The target is 50S ribosomal protein L38e from Pyrodictium.

Target sequence: MPVELKSKDEFVKVLERSTECRVKLGYRRVDTEEGSKRIRVLKVKARTPRYLYTIVFDNVDEGIEFVKSIKDKCKNLVVLDNELQDKI

Starting nanobody, numbered sequentially along its chain: QVQLVESGGGSVQAGGSLRLSCAASGYTDSIDFIAWFRQAPGKGDERVAVIDTYTGDTNYADSVKGRFTISQDNAKNTVYLQMNSLKPEDTALYYCASDIVSPNYTDEDNWGQGTQVTVSS

Computed backbone of the complex, before any changes:
Amino acid sequence: MPVELKSKDEFVKVLERSTECRVKLGYRRVDTEEGSKRIRVLKVKARTPRYLYTIVFDNVDEGIEFVKSIKDKCKNLVVLDNELQDKI
Amino acid sequence: QVQLVESGGGSVQAGGSLRLSCAASGYTDSIDFIAWFRQAPGKGDERVAVIDTYTGDTNYADSVKGRFTISQDNAKNTVYLQMNSLKPEDTALYYCASDIVSPNYTDEDNWGQGTQVTVSS
Repeated sequence: MPVELKSKDEFVKVLERSTECRVKLGYRRVDTEEGSKRIRVLKVKARTPRYLYTIVFDNVDEGIEFVKSIKDKCKNLVVLDNELQDKI
Repeated sequence: QVQLVESGGGSVQAGGSLRLSCAASGYTDSIDFIAWFRQAPGKGDERVAVIDTYTGDTNYADSVKGRFTISQDNAKNTVYLQMNSLKPEDTALYYCASDIVSPNYTDEDNWGQGTQVTVSS
């Protein structure tokens, strides 16, 4: 079941019961007065038996710093983008 | 990158059935969810079904519950949408997308170009 978390504190709480973290770049679709556009985001995922929790960072640099702060709490950290591997 | 290619669309009469396929290629190990969406003429997108490709868990829109079934064949990296008891209001462009973050968001990293389904009276 996909679940989006809006808060870093909520995400940290689920890490204890997670078996894996995933980090990837992605996109968020934003409708503007000028039309639809896609903004680049960073997604951090925590897999549990029933749920996949995701926190989305519209600021990629903030997301990278968050991953650095929590990576030791992930039982298995998977970085899915080559661009991110040098930064985490 | 992940690429998604839909197939299996076509024209059927009301009450008929179709099976759509969503074939995934590329870095498919990065796929956590695949969803089927539809866009009817003059309407926005509707997410009709989603599957967690890791657990096999599924979820459906109320408009298709009991008529549509999403399933996967991990050996083929393919997700299917079995559509039964089709109605004219099911007429739409059907497309699949991956990396679904929330049931209520259209926040997808990859989507295909779609396959047309037309249901006549």

All structures here are predicted, and each effect comes from comparing computed interfaces rather than from measurement.

## Step 1: Position 32

Changing D to E at position 32, in the binder's CDR1, is predicted to weaken binding. D32 forms a salt bridge with target R22 and rests against target L52, whereas the variant cannot be placed reliably. Since glutamate keeps the charge, its extra length is the likely problem. The starting design remains the current lead.

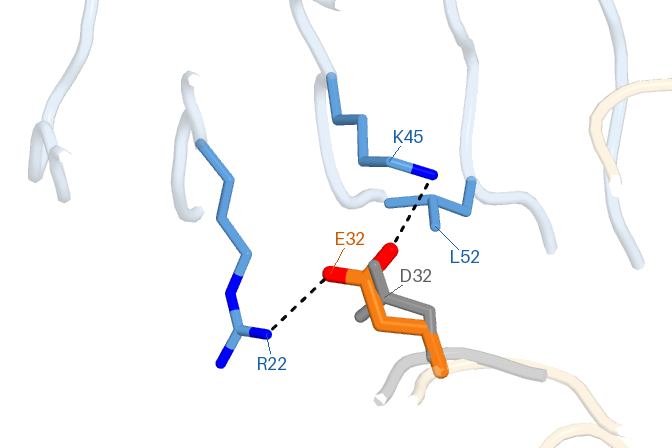
D to E at position 32, with the old side chain in gray, the new one in orange and target R22, K45 and L52 in blue. Dashes in these pictures mark polar contacts in a single prediction; only those that persist from model to model count as bonds in the text.

## Step 2: Positions 33, 52, 59 and 107

With F to H at position 33, D to Q at 52, N to V at 59 and D to F at 107, predicted affinity is much lower. In the current lead, F33 covers target M1, P2 and L52, D52 pairs with target R47, and D107 with target R28 and K43; N59 only grazes the target. No dependable binding mode emerges, plausibly because acids and a hydrophobic ring are removed together.

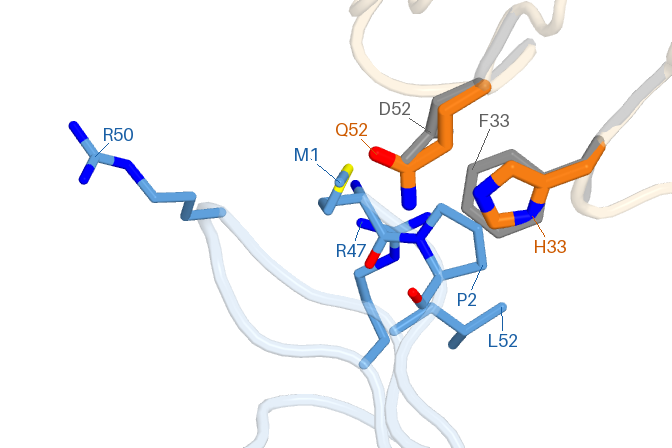
F to H at position 33 and D to Q at 52, overlaid on the earlier complex near target M1, P2, R47 and L52.

## Step 3: Position 55

The edit T to S at position 55, in CDR2, is predicted to be neutral. Threonine brushes target R47 and P49, and serine only P49, so the methyl group seems to matter little here. Binder D109 gains contacts with target G26 and R38 without net benefit, and the edit is not kept.

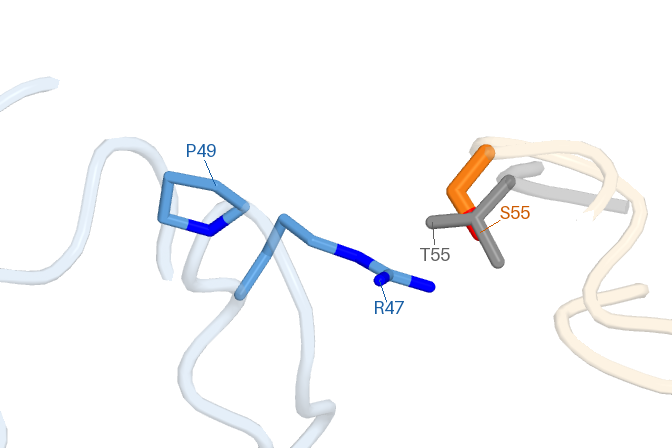
T to S at position 55, beside target R47 and P49.

## Step 4: Positions 29, 32, 33 and 99

A variant with D to Q at position 29, D to Y at 32, F to Y at 33 and D to Y at 99 greatly underperforms in silico. The current lead's D29 backbone and D32 side chain engage target R22, while its D99 bridges to target K24, K43 and K45. The variant's placement is uncertain, but neutral, bulky tyrosines probably suit these basic sites poorly.

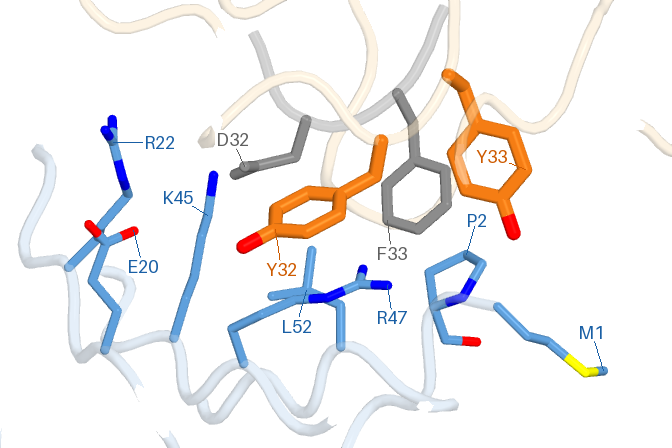
D to Y at position 32 and F to Y at 33, near target M1, P2, R22, K45 and L52.

## Step 5: Positions 29, 55 and 105

After D to Y at position 29, T to S at 55 and Y to E at 105, predicted binding is weaker. D29 offers a backbone hydrogen bond to target R22, and Y105 has no lasting partner. Serine 55 was neutral alone, which casts suspicion on the other edits, but without a trustworthy complex the contacts cannot settle it.

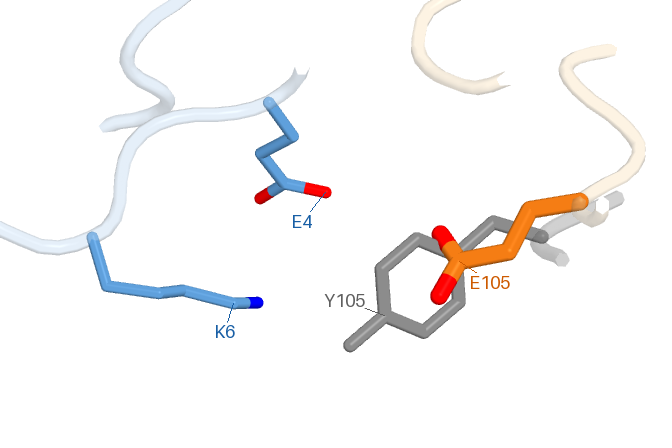
Y to E at position 105, with target E4 and K6.

## Step 6: Positions 100, 105 and 106

Combining I to G at position 100, Y to E at 105 and T to E at 106, all in CDR3, is predicted to strengthen binding. Neither Y105 nor T106 holds the target consistently. E105 now forms a salt bridge with target R28, despite lying near the acidic target E4. E106 lies against target R29, pairing with its charge and hydrogen bonding backbone to backbone. Position 100 skims target P2 before and after.

Engaging these arginines probably explains the gain, though no edit is isolated. The variant becomes the current lead.

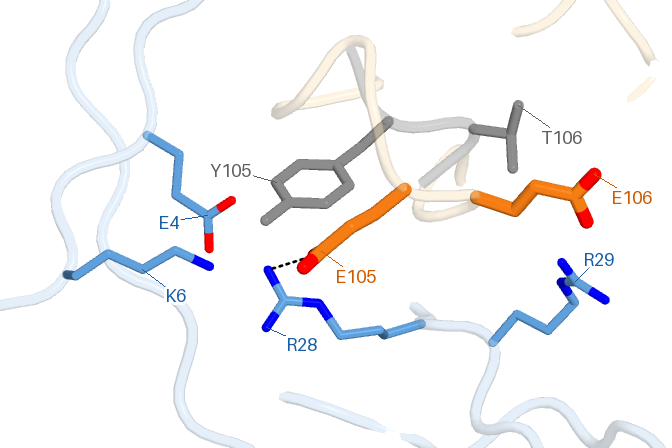
Y to E at position 105 and T to E at 106, with target E4, K6, R28 and R29.

## Step 7: Position 29

On its own, D to Y at position 29 is predicted to be deleterious. The tyrosine leans on target L80, and the backbone hydrogen bond to target R22 passes to binder S30. Farther away, binder F33 and V50 leave target M1 as D52 reaches it, and D99 loses its salt bridge to target K45. These shifts may cost more than the ring contributes.

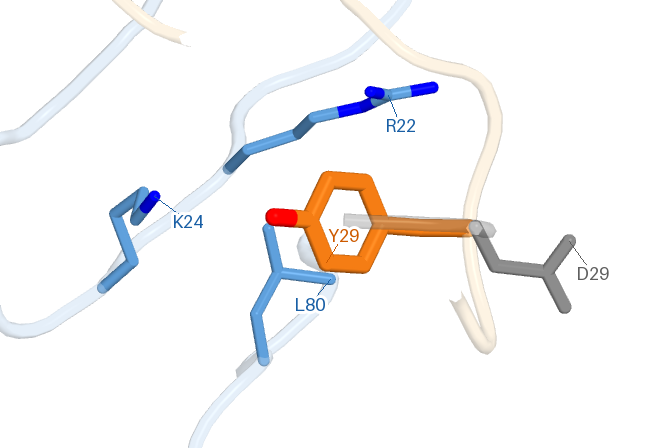
D to Y at position 29, near target R22, K24 and L80.

## Step 8: Position 55

When T to S at position 55 is applied to the current lead, predicted affinity is higher. Serine makes only glancing contact with target M1, P49 and R50, but its neighbours D52 and D57 settle against target M1, and D52 hydrogen bonds to that residue's backbone. The smaller side chain may let CDR2 approach the target's N-terminus. As the same edit was neutral in step 3, the benefit appears to depend on context. S55 is carried forward.

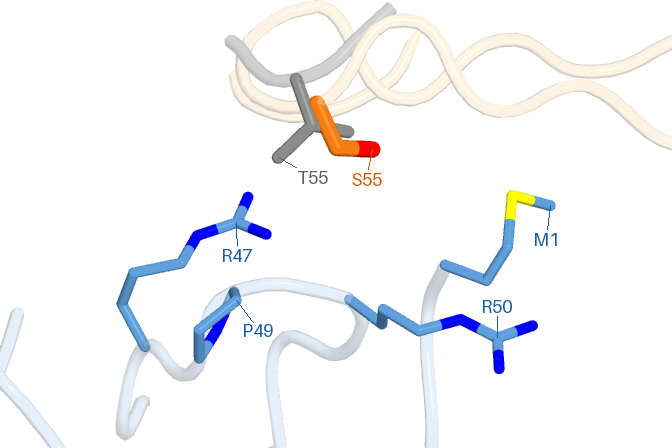
T to S at position 55, among target M1, R47, P49 and R50.

## Step 9: Positions 58, 107 and 109

Together, T to P at position 58, D to S at 107 and D to V at 109 are predicted to weaken binding sharply. In the current lead, D107 lies against target R28, and D109 bridges to target K24 and K43 while bonding to the backbone of target Y27. The variant finds no convincing orientation. Lost charge is a likely cause, although proline could also distort CDR2.

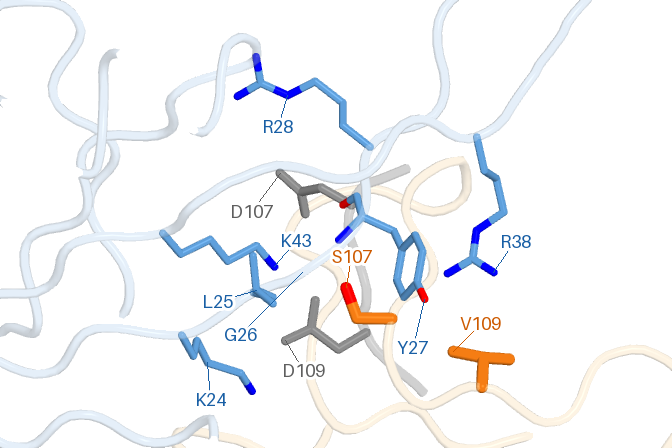
D to S at position 107 and D to V at 109, overlaid on the earlier complex near target K24, Y27, R28 and K43.

## Step 10: Positions 27, 99 and 109

This step makes Y to Q at position 27, D to A at 99 and D to G at 109, and predicted binding is far weaker. Binder Y27 had rested on target L80, and both aspartates had engaged target K24 and K43. The new complex is too uncertain to read, but alanine and glycine offer those lysines no countercharge.

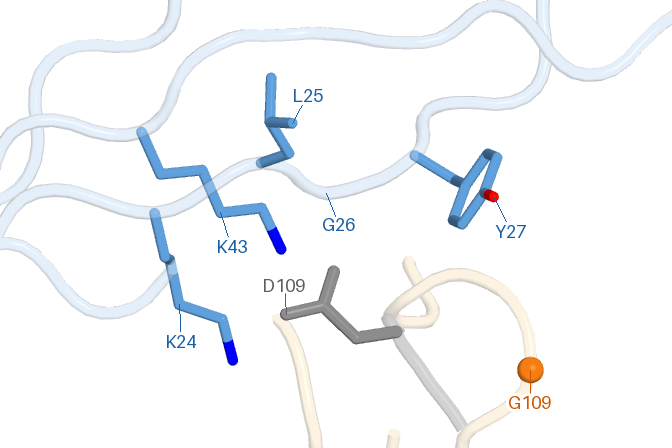
D to G at position 109, overlaid on the earlier complex near target K24, Y27 and K43.

## Step 11: Positions 32, 52, 102 and 106

The set of D to F at position 32, D to E at 52, S to T at 102 and E to V at 106 is predicted to be strongly deleterious. It removes the acids that pair with target R22 and K45 (D32) and target R29 (E106), and lengthens the one fitted against target M1 and R47 (D52). No reliable complex results, and any of these changes could contribute.

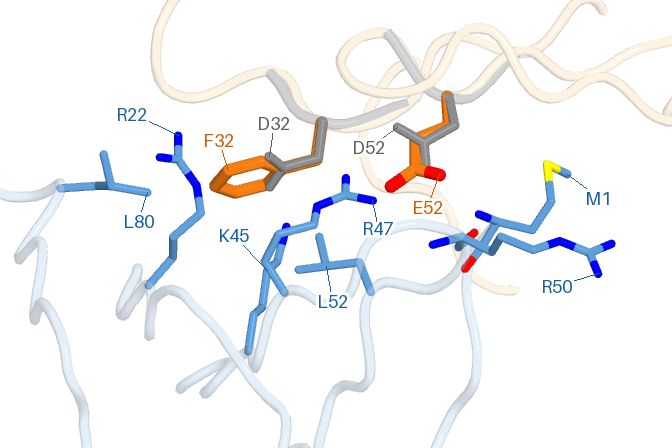
D to F at position 32 and D to E at 52, overlaid on the earlier complex near target M1, R22, K45 and R47.

## Step 12: Positions 27, 33 and 107

With Y to P at position 27, F to V at 33 and D to P at 107, the design underperforms in silico. Valine reaches only target P2, where phenylalanine also spans M1 and L52. Neither proline keeps a stable contact, and binder E106 loses its backbone pairing with target R29. Thinner packing and constrained loops may both play a part.

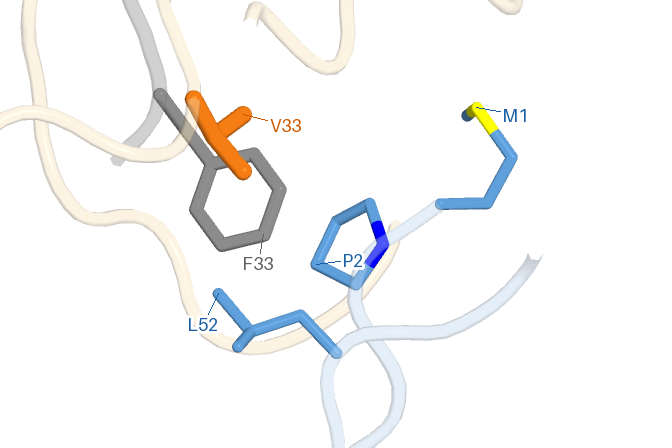
F to V at position 33, facing target M1, P2 and L52.

## Step 13: Position 29

D to Y at position 29 returns, now alongside S55, and predicted affinity is lower. The ring again meets target L80, but binder Y27 and S30 lose their hold on that leucine, and E105 no longer lies against target R28. Despite new backbone hydrogen bonds elsewhere, the tyrosine seems to exchange packing rather than add to it.

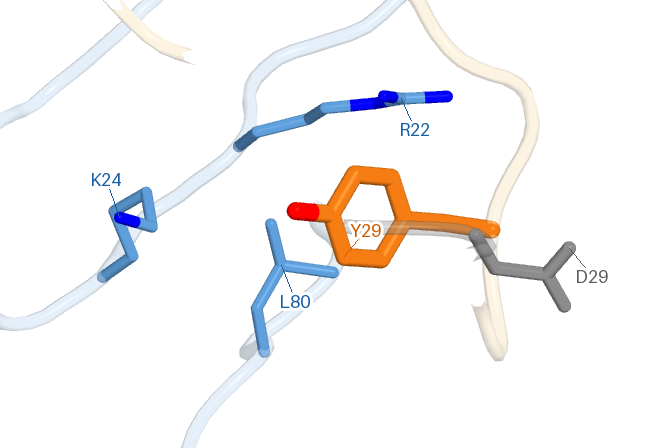
D to Y at position 29, with target R22, K24 and L80.

## Step 14: Position 109

The single edit D to Y at position 109 is predicted to weaken binding severely. The salt bridges to target K24 and K43 and the hydrogen bond to the target Y27 backbone disappear, and tyrosine finds no steady partner. Contacts with target L80, M1 and R29 are lost elsewhere too, suggesting that this aspartate helps seat the whole binder.

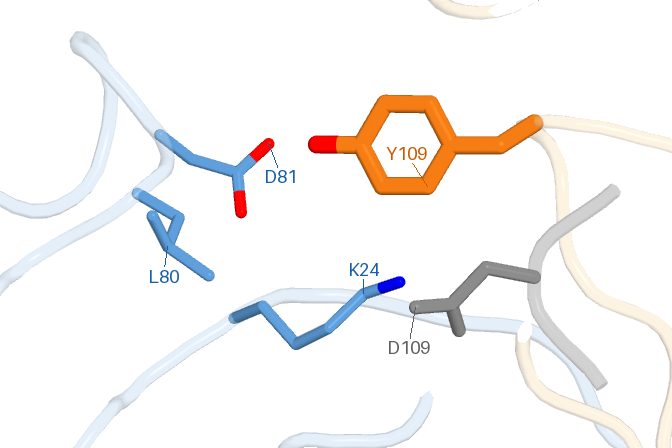
D to Y at position 109, with the old binder overlaid on the new complex, near target K24, L80 and D81.

## Step 15: Positions 33, 54, 101 and 109

Following F to M at position 33, Y to Q at 54, V to E at 101 and D to Q at 109, predicted binding is much weaker. In the current lead, Y54 lies along target R47, and V101 nestles among target E4, K43, T54 and V56. The variant has no well-defined placement. Losing the D109 charge may be enough, and a glutamate at 101 could also be repelled by target E4.

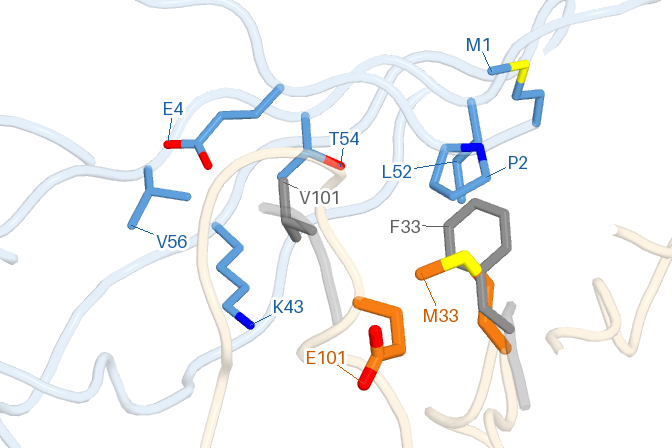
V to E at position 101 and F to M at 33, near target P2, E4, K43, L52, T54 and V56.

## Step 16: Position 30

Changing S to W at position 30 is predicted to be highly deleterious. Both residues touch target L80, but the backbone hydrogen bond moves from target K24 to R22. Binder Y27 leaves L80, D99 loses its backbone bond to target K43, and E105 its packing against target R28. The large indole probably pushes the binder away from its earlier fit.

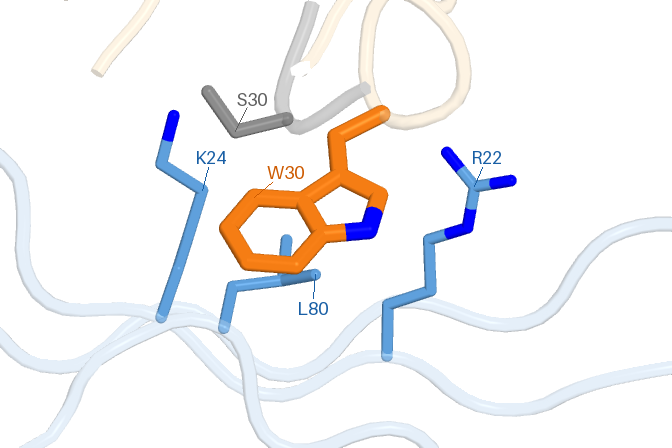
S to W at position 30, beside target R22, K24 and L80.

## Step 17: Positions 29, 100, 102 and 105

A design bearing D to P at position 29, G to P at 100, S to G at 102 and E to P at 105 underperforms in silico by a wide margin. Binder P29 preserves the backbone bond to target R22, and positions 100 and 102 remain peripheral. P105 gives up the salt bridge to target R28, while binder V50 and D52 withdraw from target M1. Lost charge and a stiffened CDR3 are both plausible causes.

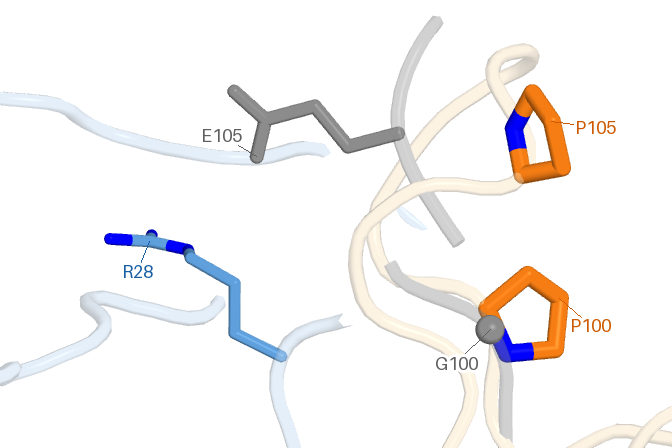
E to P at position 105 and G to P at 100, with target R28.

## Step 18: Positions 27, 54 and 101

For Y to L at position 27, Y to K at 54 and V to A at 101, predicted affinity is far lower. Binder L27 does not keep the contact with target L80, and K54 still touches target R47 but brings positive charge near target R22. A101 retains target E4 and T54 while losing K43 and V56, and E105 parts from target R28. Repulsion and an underfilled site probably add up.

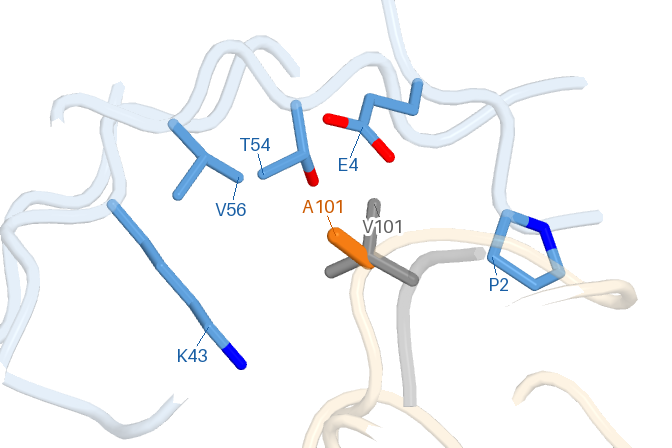
V to A at position 101, among target P2, E4, K43, T54 and V56.

## Step 19: Positions 29, 102, 103 and 108

With D to Y at position 29, S to D at 102, P to G at 103 and E to A at 108, the variant outperforms the current lead in silico. Y29 takes over target L80 from binder Y27 and S30, and target R22 trades its salt bridge with D32 for a bond to the S30 backbone. D102 sits near the like-charged target E4, G103 grazes target P2, and A108 keeps the backbone bond to target R38. Binder V50 and D99 gain packing against target P2 and K24, respectively.

Since Y29 alone was unfavorable, the CDR3 edits presumably make the difference, perhaps by letting the loop relax, but the contacts do not show how. All of these edits are kept.

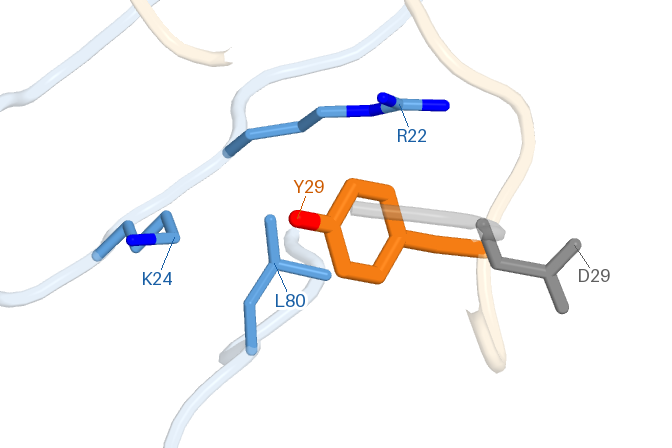
D to Y at position 29, alongside target R22, K24 and L80.

## What this target wants

The design from step 19 is the best overall, with much stronger predicted binding than the start. It carries Y29, S55, G100, D102, G103, E105, E106 and A108.

Final sequence: QVQLVESGGGSVQAGGSLRLSCAASGYTYSIDFIAWFRQAPGKGDERVAVIDTYSGDTNYADSVKGRFTISQDNAKNTVYLQMNSLKPEDTALYYCASDGVDGNEEDADNWGQGTQVTVSS

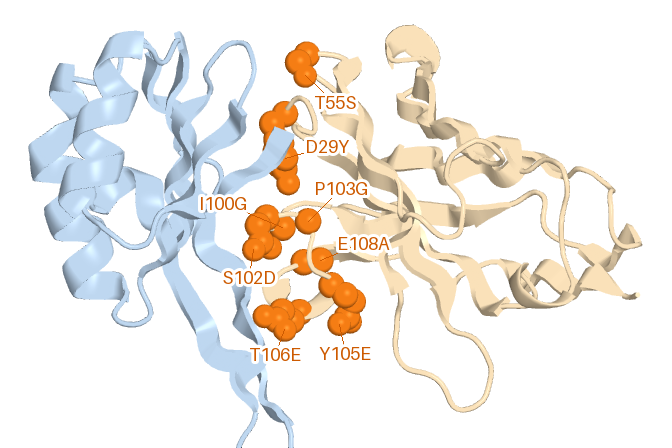
The whole final complex, with the target in pale blue, the binder in pale orange and side chains that differ from the start as orange spheres.

The predictions favor acids placed against the target's lysines and arginines. The clearest case is binder D109, which pairs with target K24 and K43 and whose replacement alone is very costly. In the final complex, D32 also pairs with target K45, D52 with target R47, D57 with target R50 and D107 with target R28, while E106 lies along target R29. Length matters as well as charge, since position 32 prefers aspartate to glutamate.

Among these charges, the predictions favor well-fitted packing: F33 on target P2 and L52, Y54 on target R47 and P49, and V101 against target T54 and V56, although the evidence comes from combined edits. Small side chains suit positions 30 and 55.

The changes to avoid are removal of the interface aspartates, including D99, bulk at position 30 and, less certainly, positive charge at 54 or new prolines in the loops. Serine 55 and tyrosine 29 appear in improved designs only in certain backgrounds, so such edits are best judged in the company of the others.